Researcher: The target is large ribosomal subunit protein uL18 from Desulforapulum autotrophicum.

Target sequence: MANKSTRLVSRLKRQKRIRKRITGTGERPRLCVFRSSAHIYAQVIDDVTGSTLAAASTLDKEFIENKDKLVGKDAATAIGRLVGARALEKGISKVVFDRNGFLYHGRVKALSDGAREAGLNF

Starting minibinder: QRERERAARDAELGKEIMQRLTSFINDKEQFAKEYEKLRAYARSNMTGKFARDILEMMEQMYRYVMQ

Here is the predicted structure of the unmutated complex.
Amino acid sequence: MANKSTRLVSRLKRQKRIRKRITGTGERPRLCVFRSSAHIYAQVIDDVTGSTLAAASTLDKEFIENKDKLVGKDAATAIGRLVGARALEKGISKVVFDRNGFLYHGRVKALSDGAREAGLNF
Amino acid sequence: QRERERAARDAELGKEIMQRLTSFINDKEQFAKEYEKLRAYARSNMTGKFARDILEMMEQMYRYVMQ
């Protein structure tokens, strides 16, 4: 029997992708979020150049080696603060937030709250 | 100590993978080619739950880009 998860993924990919993509520019880059069961990754991207202007994640060496490692929503908030601070160091204060299809709650909301706390406007 | 060094190496590899994939986020064809190469690389060079977590994030990014 063929792998059901593989066939389901293939069927979803064949559906027409008409959804509008959120895009960022150098003046208002895109803050996007990806997460797994254990990790969260945030990037501020200039979609015109394809460049990552700032990034932060629970994959950072310092975060992995920290004995008082934050988890869950607390880690997401910390990563939001960090990516926000790094963006501001580059002169970026306005972003467009890309939830990557995730609902605006849980870790995604926590990251967004952290980024706003750091000073990002979106 | 040895496990800590491996975890640090795997975390850096995972960060590099995510940064590289997102550099192609606006080019579906190139993203798909890089995705497959980096997915195979992660499976070969990273171990355990860390590799699983990286592969999960990569798949979520793949869905975002290709859908």

Modeller: All structures and changes in binding here are computed by a model, not measured.

Researcher: The first design changes the binder's serine 23 to glutamine in helix 1 and phenylalanine 50 to tyrosine in helix 3. The starting binder has no reliable placement, so neither old residue has assignable contacts. What happens?

Modeller: It outperforms the start in silico and becomes the incumbent. Tyr50 rests against target His39, Leu59 and Ile64, while Gln23 only grazes target Gly50. Tyrosine's hydroxylated ring may suit that partly polar patch, but neither substitution can be credited alone.

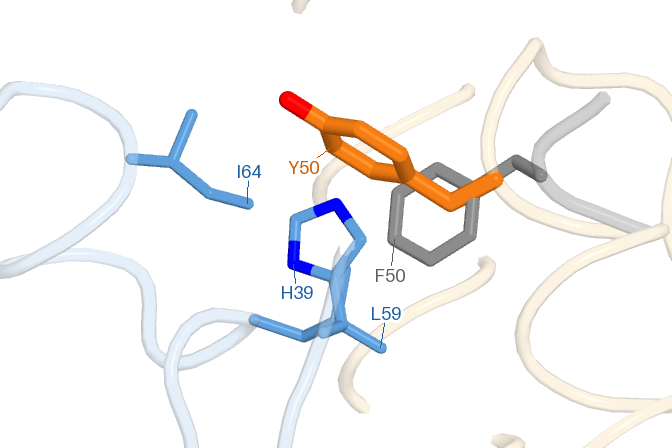
Phenylalanine 50 to tyrosine, with the old side chain gray, the new one orange, and target His39, Leu59 and Ile64 blue. These views use one predicted model apiece and draw its polar contacts as dashes; the text follows the consensus of the predictions, so the two can differ.

Researcher: What about alanine 11 to methionine with methionine 18 to tyrosine? Both sit in helix 1, Ala11 against target Leu59 and Met18 against target Phe34 and Tyr41.

Modeller: The pair underperforms the incumbent in silico, and the binder loses its defined position. Both side chains grow, so either could crowd a snug hydrophobic contact.

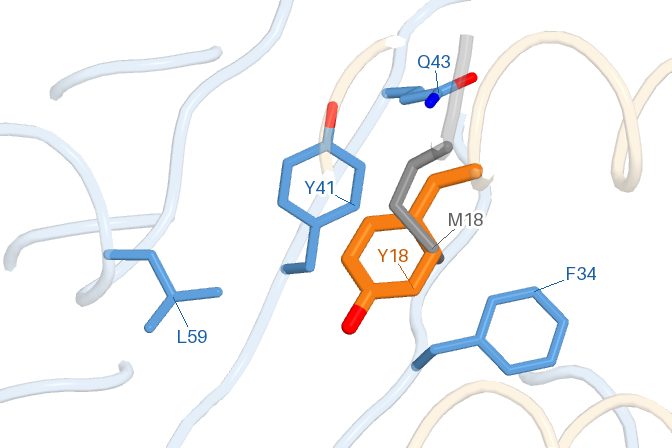
Methionine 18 to tyrosine, with target Phe34, Tyr41, Gln43 and Leu59.

Researcher: And alanine 11 to valine with glutamate 56 to tyrosine? Ala11 meets target Leu59; Glu56, in helix 3, lies against target Ser36 and hydrogen-bonds to the backbone of target Ser37.

Modeller: In silico, this design underperforms, with no dependable arrangement of the complex. Branched valine may fit poorly beside Leu59, or tyrosine may disrupt the polar contact with the target's serine loop.

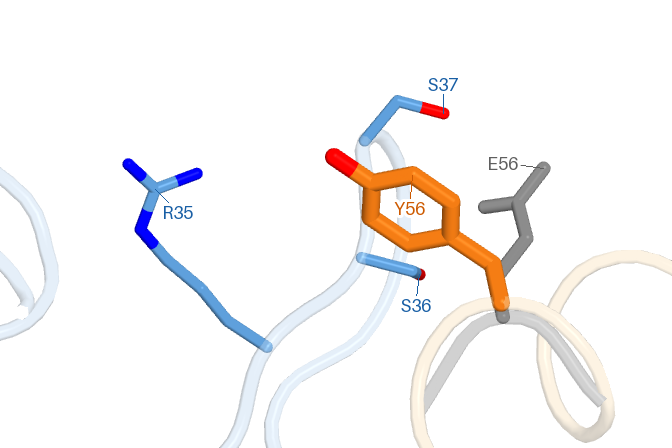
Glutamate 56 to tyrosine, beside target Arg35, Ser36 and Ser37.

Researcher: How about methionine 61 to isoleucine with glutamine 67 to tryptophan? Met61, in helix 3, contacts target Phe34, and the terminal Gln67 brushes target Ile18.

Modeller: Together they underperform in silico, leaving the binder's placement uncertain. Isoleucine may follow the Phe34 ring less well than flexible methionine, though the bulky tryptophan could also be responsible.

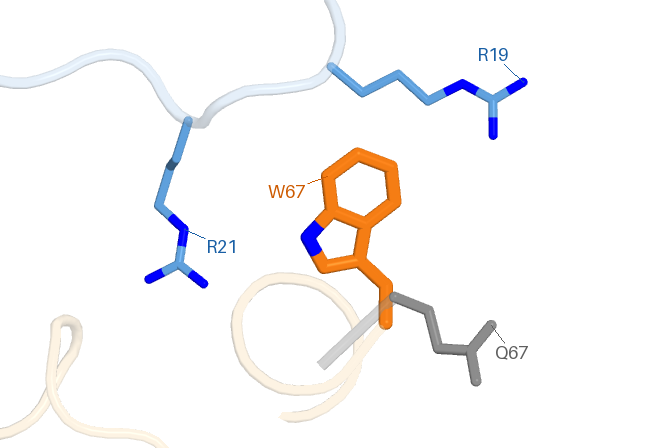
Glutamine 67 to tryptophan, with target Arg19 and Arg21.

Researcher: What does glutamate 56 to serine do alone, given the glutamate's contacts with target Ser36 and the Ser37 backbone?

Modeller: It underperforms the incumbent in silico, and no trustworthy pose emerges. Serine is polar, but probably too short to make the same hydrogen bond, and it supports a helix less well.

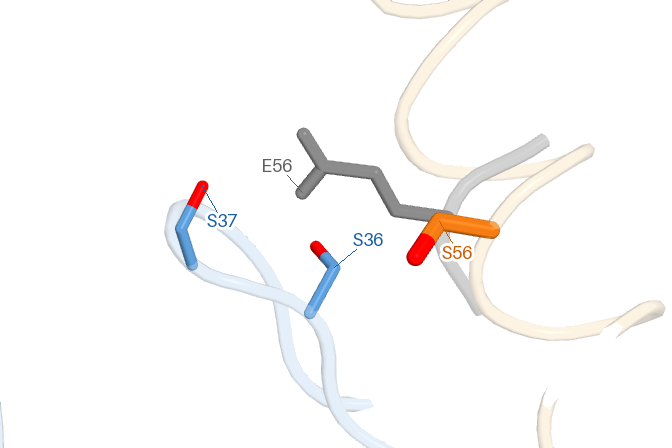
Glutamate 56 to serine, near target Ser36 and Ser37.

Researcher: Binder Met57, in helix 3, nestles against target Phe34, Arg35, Ser36 and His39. How does methionine 57 to asparagine fare?

Modeller: Asparagine underperforms in silico, and the new contacts cannot be assigned with confidence. A short polar amide probably cannot fill the space that methionine's long nonpolar chain occupies.

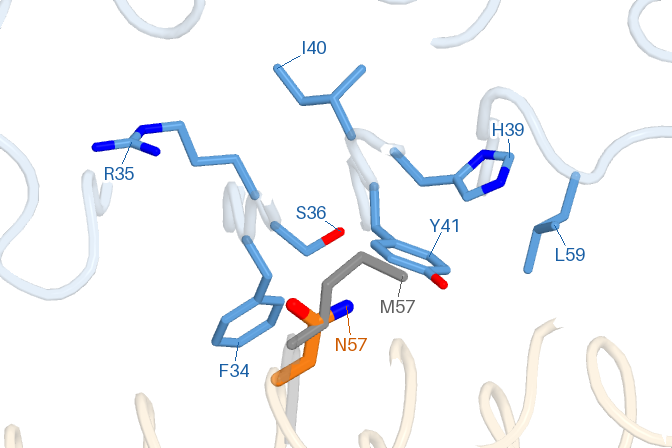
Methionine 57 to asparagine, among target Phe34, Arg35, Ser36, His39 and Tyr41.

Researcher: Take lysine 15 to arginine with threonine 22 to histidine, both in helix 1. Lys15 forms a salt bridge with target Asp60; Thr22 hydrogen-bonds to target Gln43 and leans on target Ile45.

Modeller: That combination underperforms in silico and has no settled pose. Arginine keeps the charge but alters its geometry, while histidine puts a ring where a small side chain fits. Either could disturb the interface.

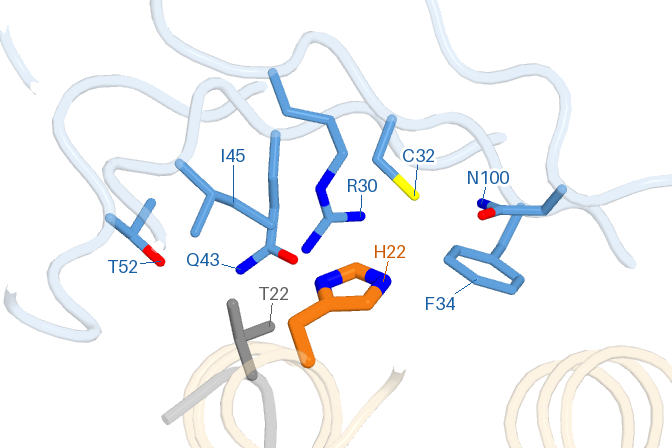
Threonine 22 to histidine, with target Phe34, Gln43, Ile45 and Thr52.

Researcher: What of aspartate 53 to leucine with glutamine 67 to methionine? Asp53, in helix 3, hydrogen-bonds to target Ser36 and contacts target His39; Gln67 skims target Ile18.

Modeller: The incumbent outperforms this design in silico. The complex is too uncertain to read, but leucine's side chain cannot hydrogen-bond to Ser36, which is a plausible cost. The terminal substitution's share is unknown.

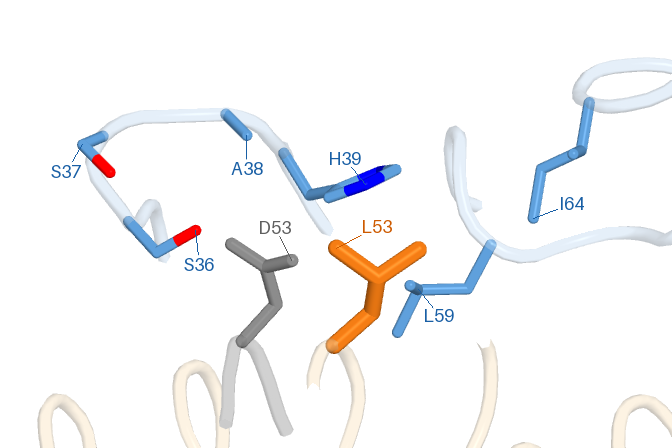
Aspartate 53 to leucine, beside target Ser36, Ser37, Ala38 and His39.

Researcher: And threonine 47 to serine with tyrosine 64 to tryptophan? Thr47, in a binder loop, has no consistent target contact. Tyr64, in helix 3, lies against target Arg21 and hydrogen-bonds to target Asp98.

Modeller: This design outperforms in silico, and both substitutions pass into the new incumbent. Trp64 keeps those contacts, reaches target Thr23 and Arg30, and hydrogen-bonds to Arg21 through its own backbone. Elsewhere, binder Met57 gains target Tyr41 and binder Tyr50 loses target Ile64. The larger indole plausibly covers more surface while still donating a hydrogen bond. Ser47 has no consistent contact, but an indirect contribution remains possible.

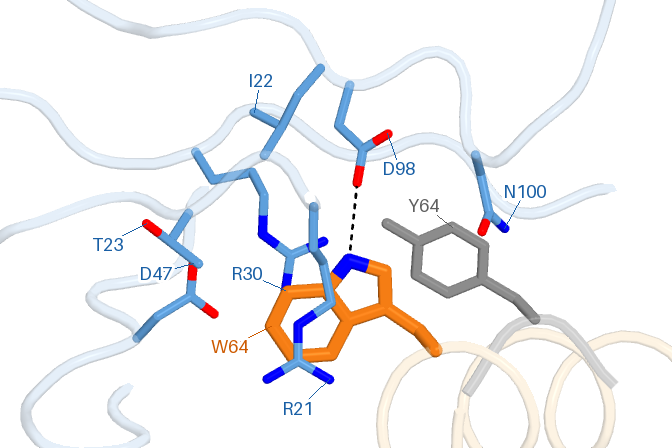
Tyrosine 64 to tryptophan, with target Arg21, Thr23, Arg30 and Asp98.

Researcher: Binder Ile25, in a loop, lightly touches target Arg30, Asp47 and Gly50. What follows from isoleucine 25 to alanine?

Modeller: Against the new incumbent, it underperforms in silico. The Ala25 backbone hydrogen-bonds to target Arg21, and binder Tyr50, Asp53 and Met57 pick up contacts. However, binder Asn26 loses its hydrogen bond to the target's Val48 backbone, Met57 loses target Tyr41, and Trp64 loses target Thr23. Isoleucine's bulk may help set how the binder sits.

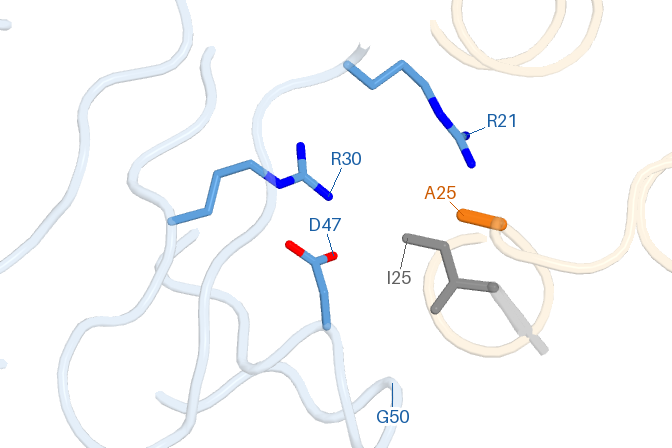
Isoleucine 25 to alanine, with target Arg21, Arg30, Asp47 and Gly50.

Researcher: How does methionine 18 to valine do, where the methionine meets target Phe34 and Tyr41?

Modeller: It underperforms by a wide margin in silico, with no convincing placement. Valine is hydrophobic too, but shorter and less suited to a helix. Methionine's reach and flexibility seem to matter, which also fits the earlier design containing tyrosine here.

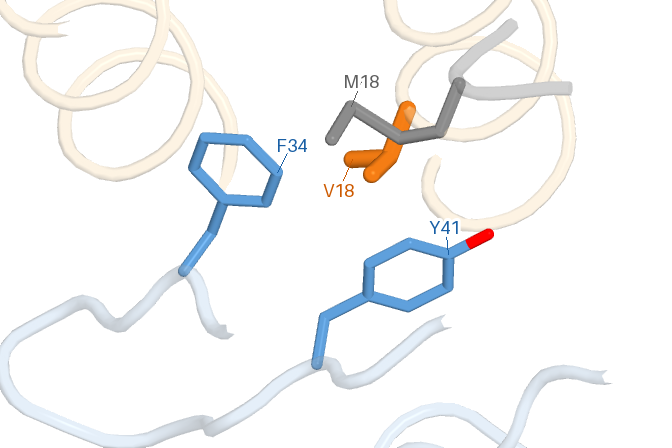
Methionine 18 to valine, beside target Phe34 and Tyr41.

Researcher: Consider threonine 22 to lysine with aspartate 53 to isoleucine. Thr22 engages target Gln43 and Ile45, and Asp53 engages target Ser36 and His39.

Modeller: In silico the pair underperforms heavily, and the pose is unresolved. Two compact hydrogen-bonding residues give way to a long cation and a branched hydrocarbon, probably sacrificing the bonds to Gln43 and Ser36. Their separate effects are unknown.

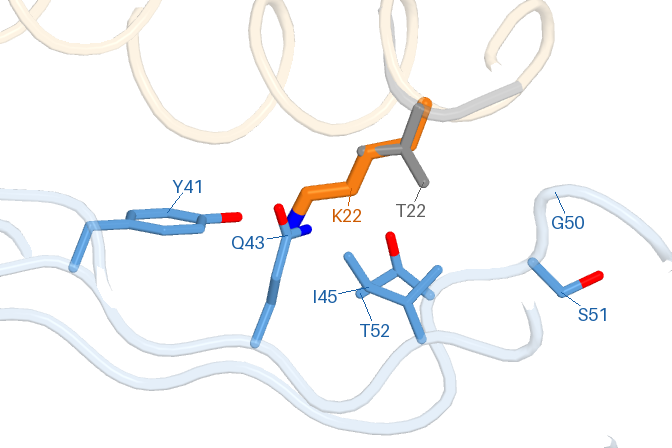
Threonine 22 to lysine, laid onto the earlier design's pose, with target Gln43, Ile45 and Thr52.

Researcher: What about just threonine 22 to alanine, at that same contact with target Gln43 and Ile45?

Modeller: Alanine underperforms in silico. It only brushes target Gln43, Gly50 and Thr52, lacking the hydrogen bond and the Ile45 packing. Threonine's hydroxyl and methyl apparently serve both needs, in a space that may be too small for histidine or lysine.

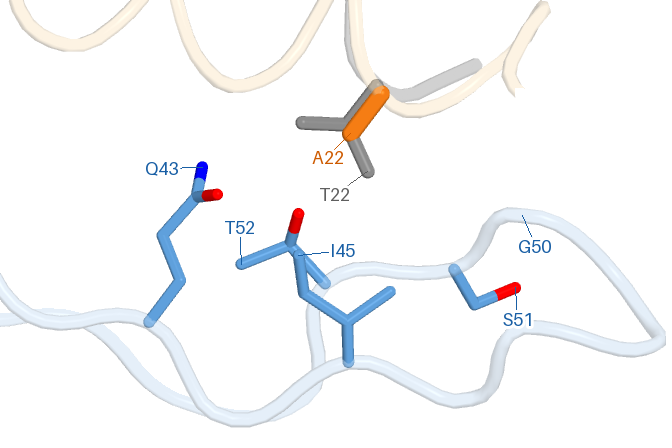
Threonine 22 to alanine, with target Gln43, Ile45, Gly50 and Thr52.

Researcher: And alanine 11 to glycine, where the alanine rests on target Leu59?

Modeller: It outperforms by a large margin in silico and becomes the incumbent. Gly11 just grazes target Leu59 and Ile64, but binder Ala8 now meets target Lys61 and Glu65. Binder Ile25 settles against target Gly50, while Met57 loses target Tyr41. Glycine usually costs helix stability, yet removing the methyl may let helix 1 approach more closely. That fits the designs with methionine or valine here.

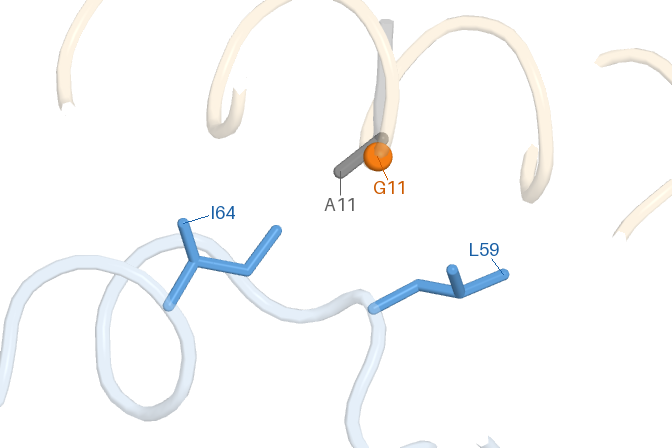
Alanine 11 to glycine, beside target Leu59 and Ile64.

Researcher: What does methionine 61 to histidine do at the contact with target Phe34?

Modeller: The design underperforms the updated incumbent in silico. His61 still meets Phe34, and binder Gln19 gains target Thr52, so the contacts do not explain the result. Partly burying a polar ring may carry a cost.

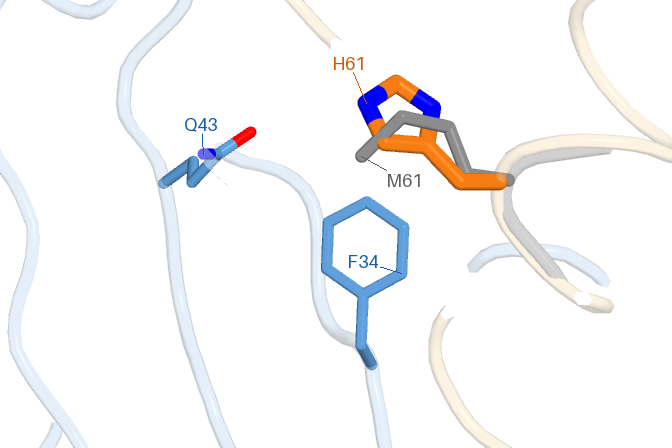
Methionine 61 to histidine, with target Phe34 and Gln43.

Researcher: How about alanine 7 to glutamate with tryptophan 64 to arginine? Ala7, in helix 1, skims target Ile64. Trp64 now lies against target Arg21, Thr23, Arg30 and Asp47, with hydrogen bonds to the target's Arg21, Asp98 and Ile22 backbone.

Modeller: These substitutions underperform in silico. Glu7 still only skims Ile64. Arg64 forms a salt bridge with Asp98, but loses the packing against Thr23, Arg30 and Asp47 and brings positive charge close to Arg21 and Arg30. Repulsion and lost coverage may outweigh the bridge, although Glu7 could contribute.

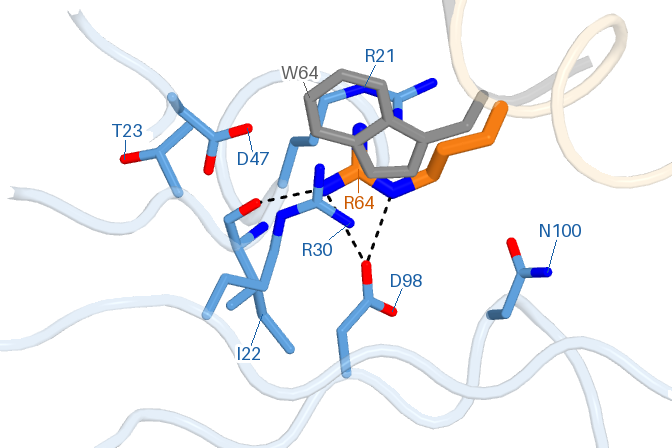
Tryptophan 64 to arginine, among target Arg21, Thr23, Arg30, Asp47 and Asp98.

Researcher: Take methionine 61 to valine with glutamine 67 to phenylalanine. Met61 contacts target Phe34, and Gln67 brushes target Ile18.

Modeller: That design greatly underperforms in silico. Val61 retains Phe34, while Phe67 finds no lasting partner. Binder Thr22 gains target Phe34 and Glu56 gains hydrogen bonds to target Ser37, but Ala8 loses target Glu65 and Ile25 loses target Asp47 and Gly50. Shorter valine may shift the binder's seating, or an unpartnered phenylalanine may be unfavorable.

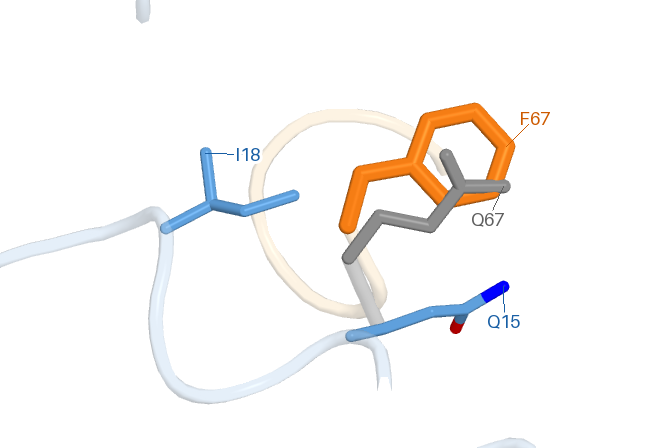
Glutamine 67 to phenylalanine, with the old binder laid onto the new pose, near target Gln15 and Ile18.

Researcher: Binder Lys49, in helix 3, makes no persistent target contact. What happens with lysine 49 to glutamate?

Modeller: The charge reversal underperforms in silico. Glu49 also lacks a regular partner, yet binder Ala8 loses target Glu65, Ile25 loses target Gly50, and the Trp64 backbone loses its bond to target Arg21. Local contacts do not explain this; an indirect electrostatic effect is possible.

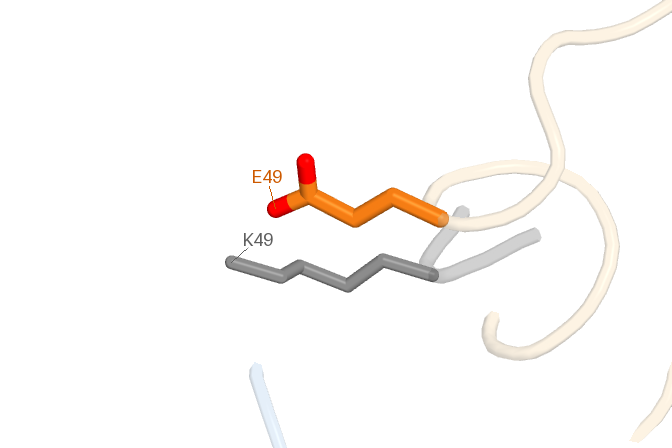
Lysine 49 to glutamate, with no target residue close enough to draw.

Researcher: Which design is best overall?

Modeller: The one carrying alanine 11 to glycine, serine 23 to glutamine, threonine 47 to serine, phenylalanine 50 to tyrosine and tyrosine 64 to tryptophan. It far outperforms the start in silico and has a confidently predicted interface.

Its sequence: QRERERAARDGELGKEIMQRLTQFINDKEQFAKEYEKLRAYARSNMSGKYARDILEMMEQMYRWVMQ

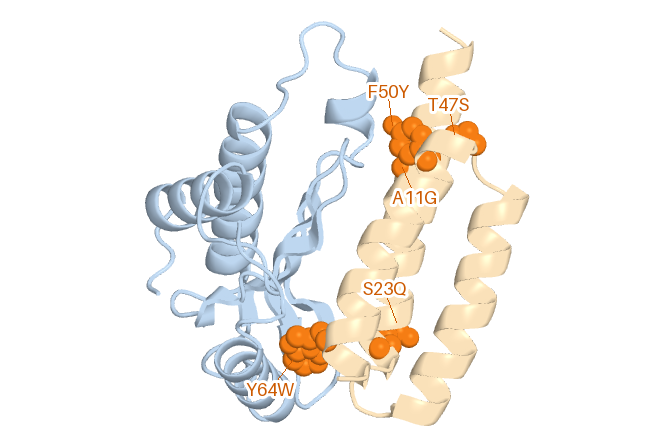
The whole final complex, with the target pale blue, the binder pale orange, and side chains that differ from the start as orange spheres.

Researcher: What does this target want from a binder?

Modeller: The predictions favor flexible nonpolar side chains around target Phe34, supplied by binder Met18, Met57 and Met61. They favor minimal bulk at binder position 11, where glycine faces target Leu59. Aromatics flank the core: Tyr50 against target His39, Leu59 and Ile64, and Trp64 against target Arg21 and Arg30 with a hydrogen bond to Asp98. Each aromatic arrives with another substitution, so its individual benefit is inferred.

The favored polar contacts pair binder Thr22 with target Gln43, Asp53 and Glu56 with the target's Ser36 loop, Lys15 with target Asp60, and Asn26 with the target backbone at Asp47 and Val48.

The predictions argue against shorter or polar replacements for the methionines and against trimming Thr22, Ile25 or Glu56. Paired substitutions also caution against bulk at binder positions 11 and 22, hydrocarbons at 53, and positive charge at 64. Even Lys49, with no steady partner on the target, is better kept than reversed in charge.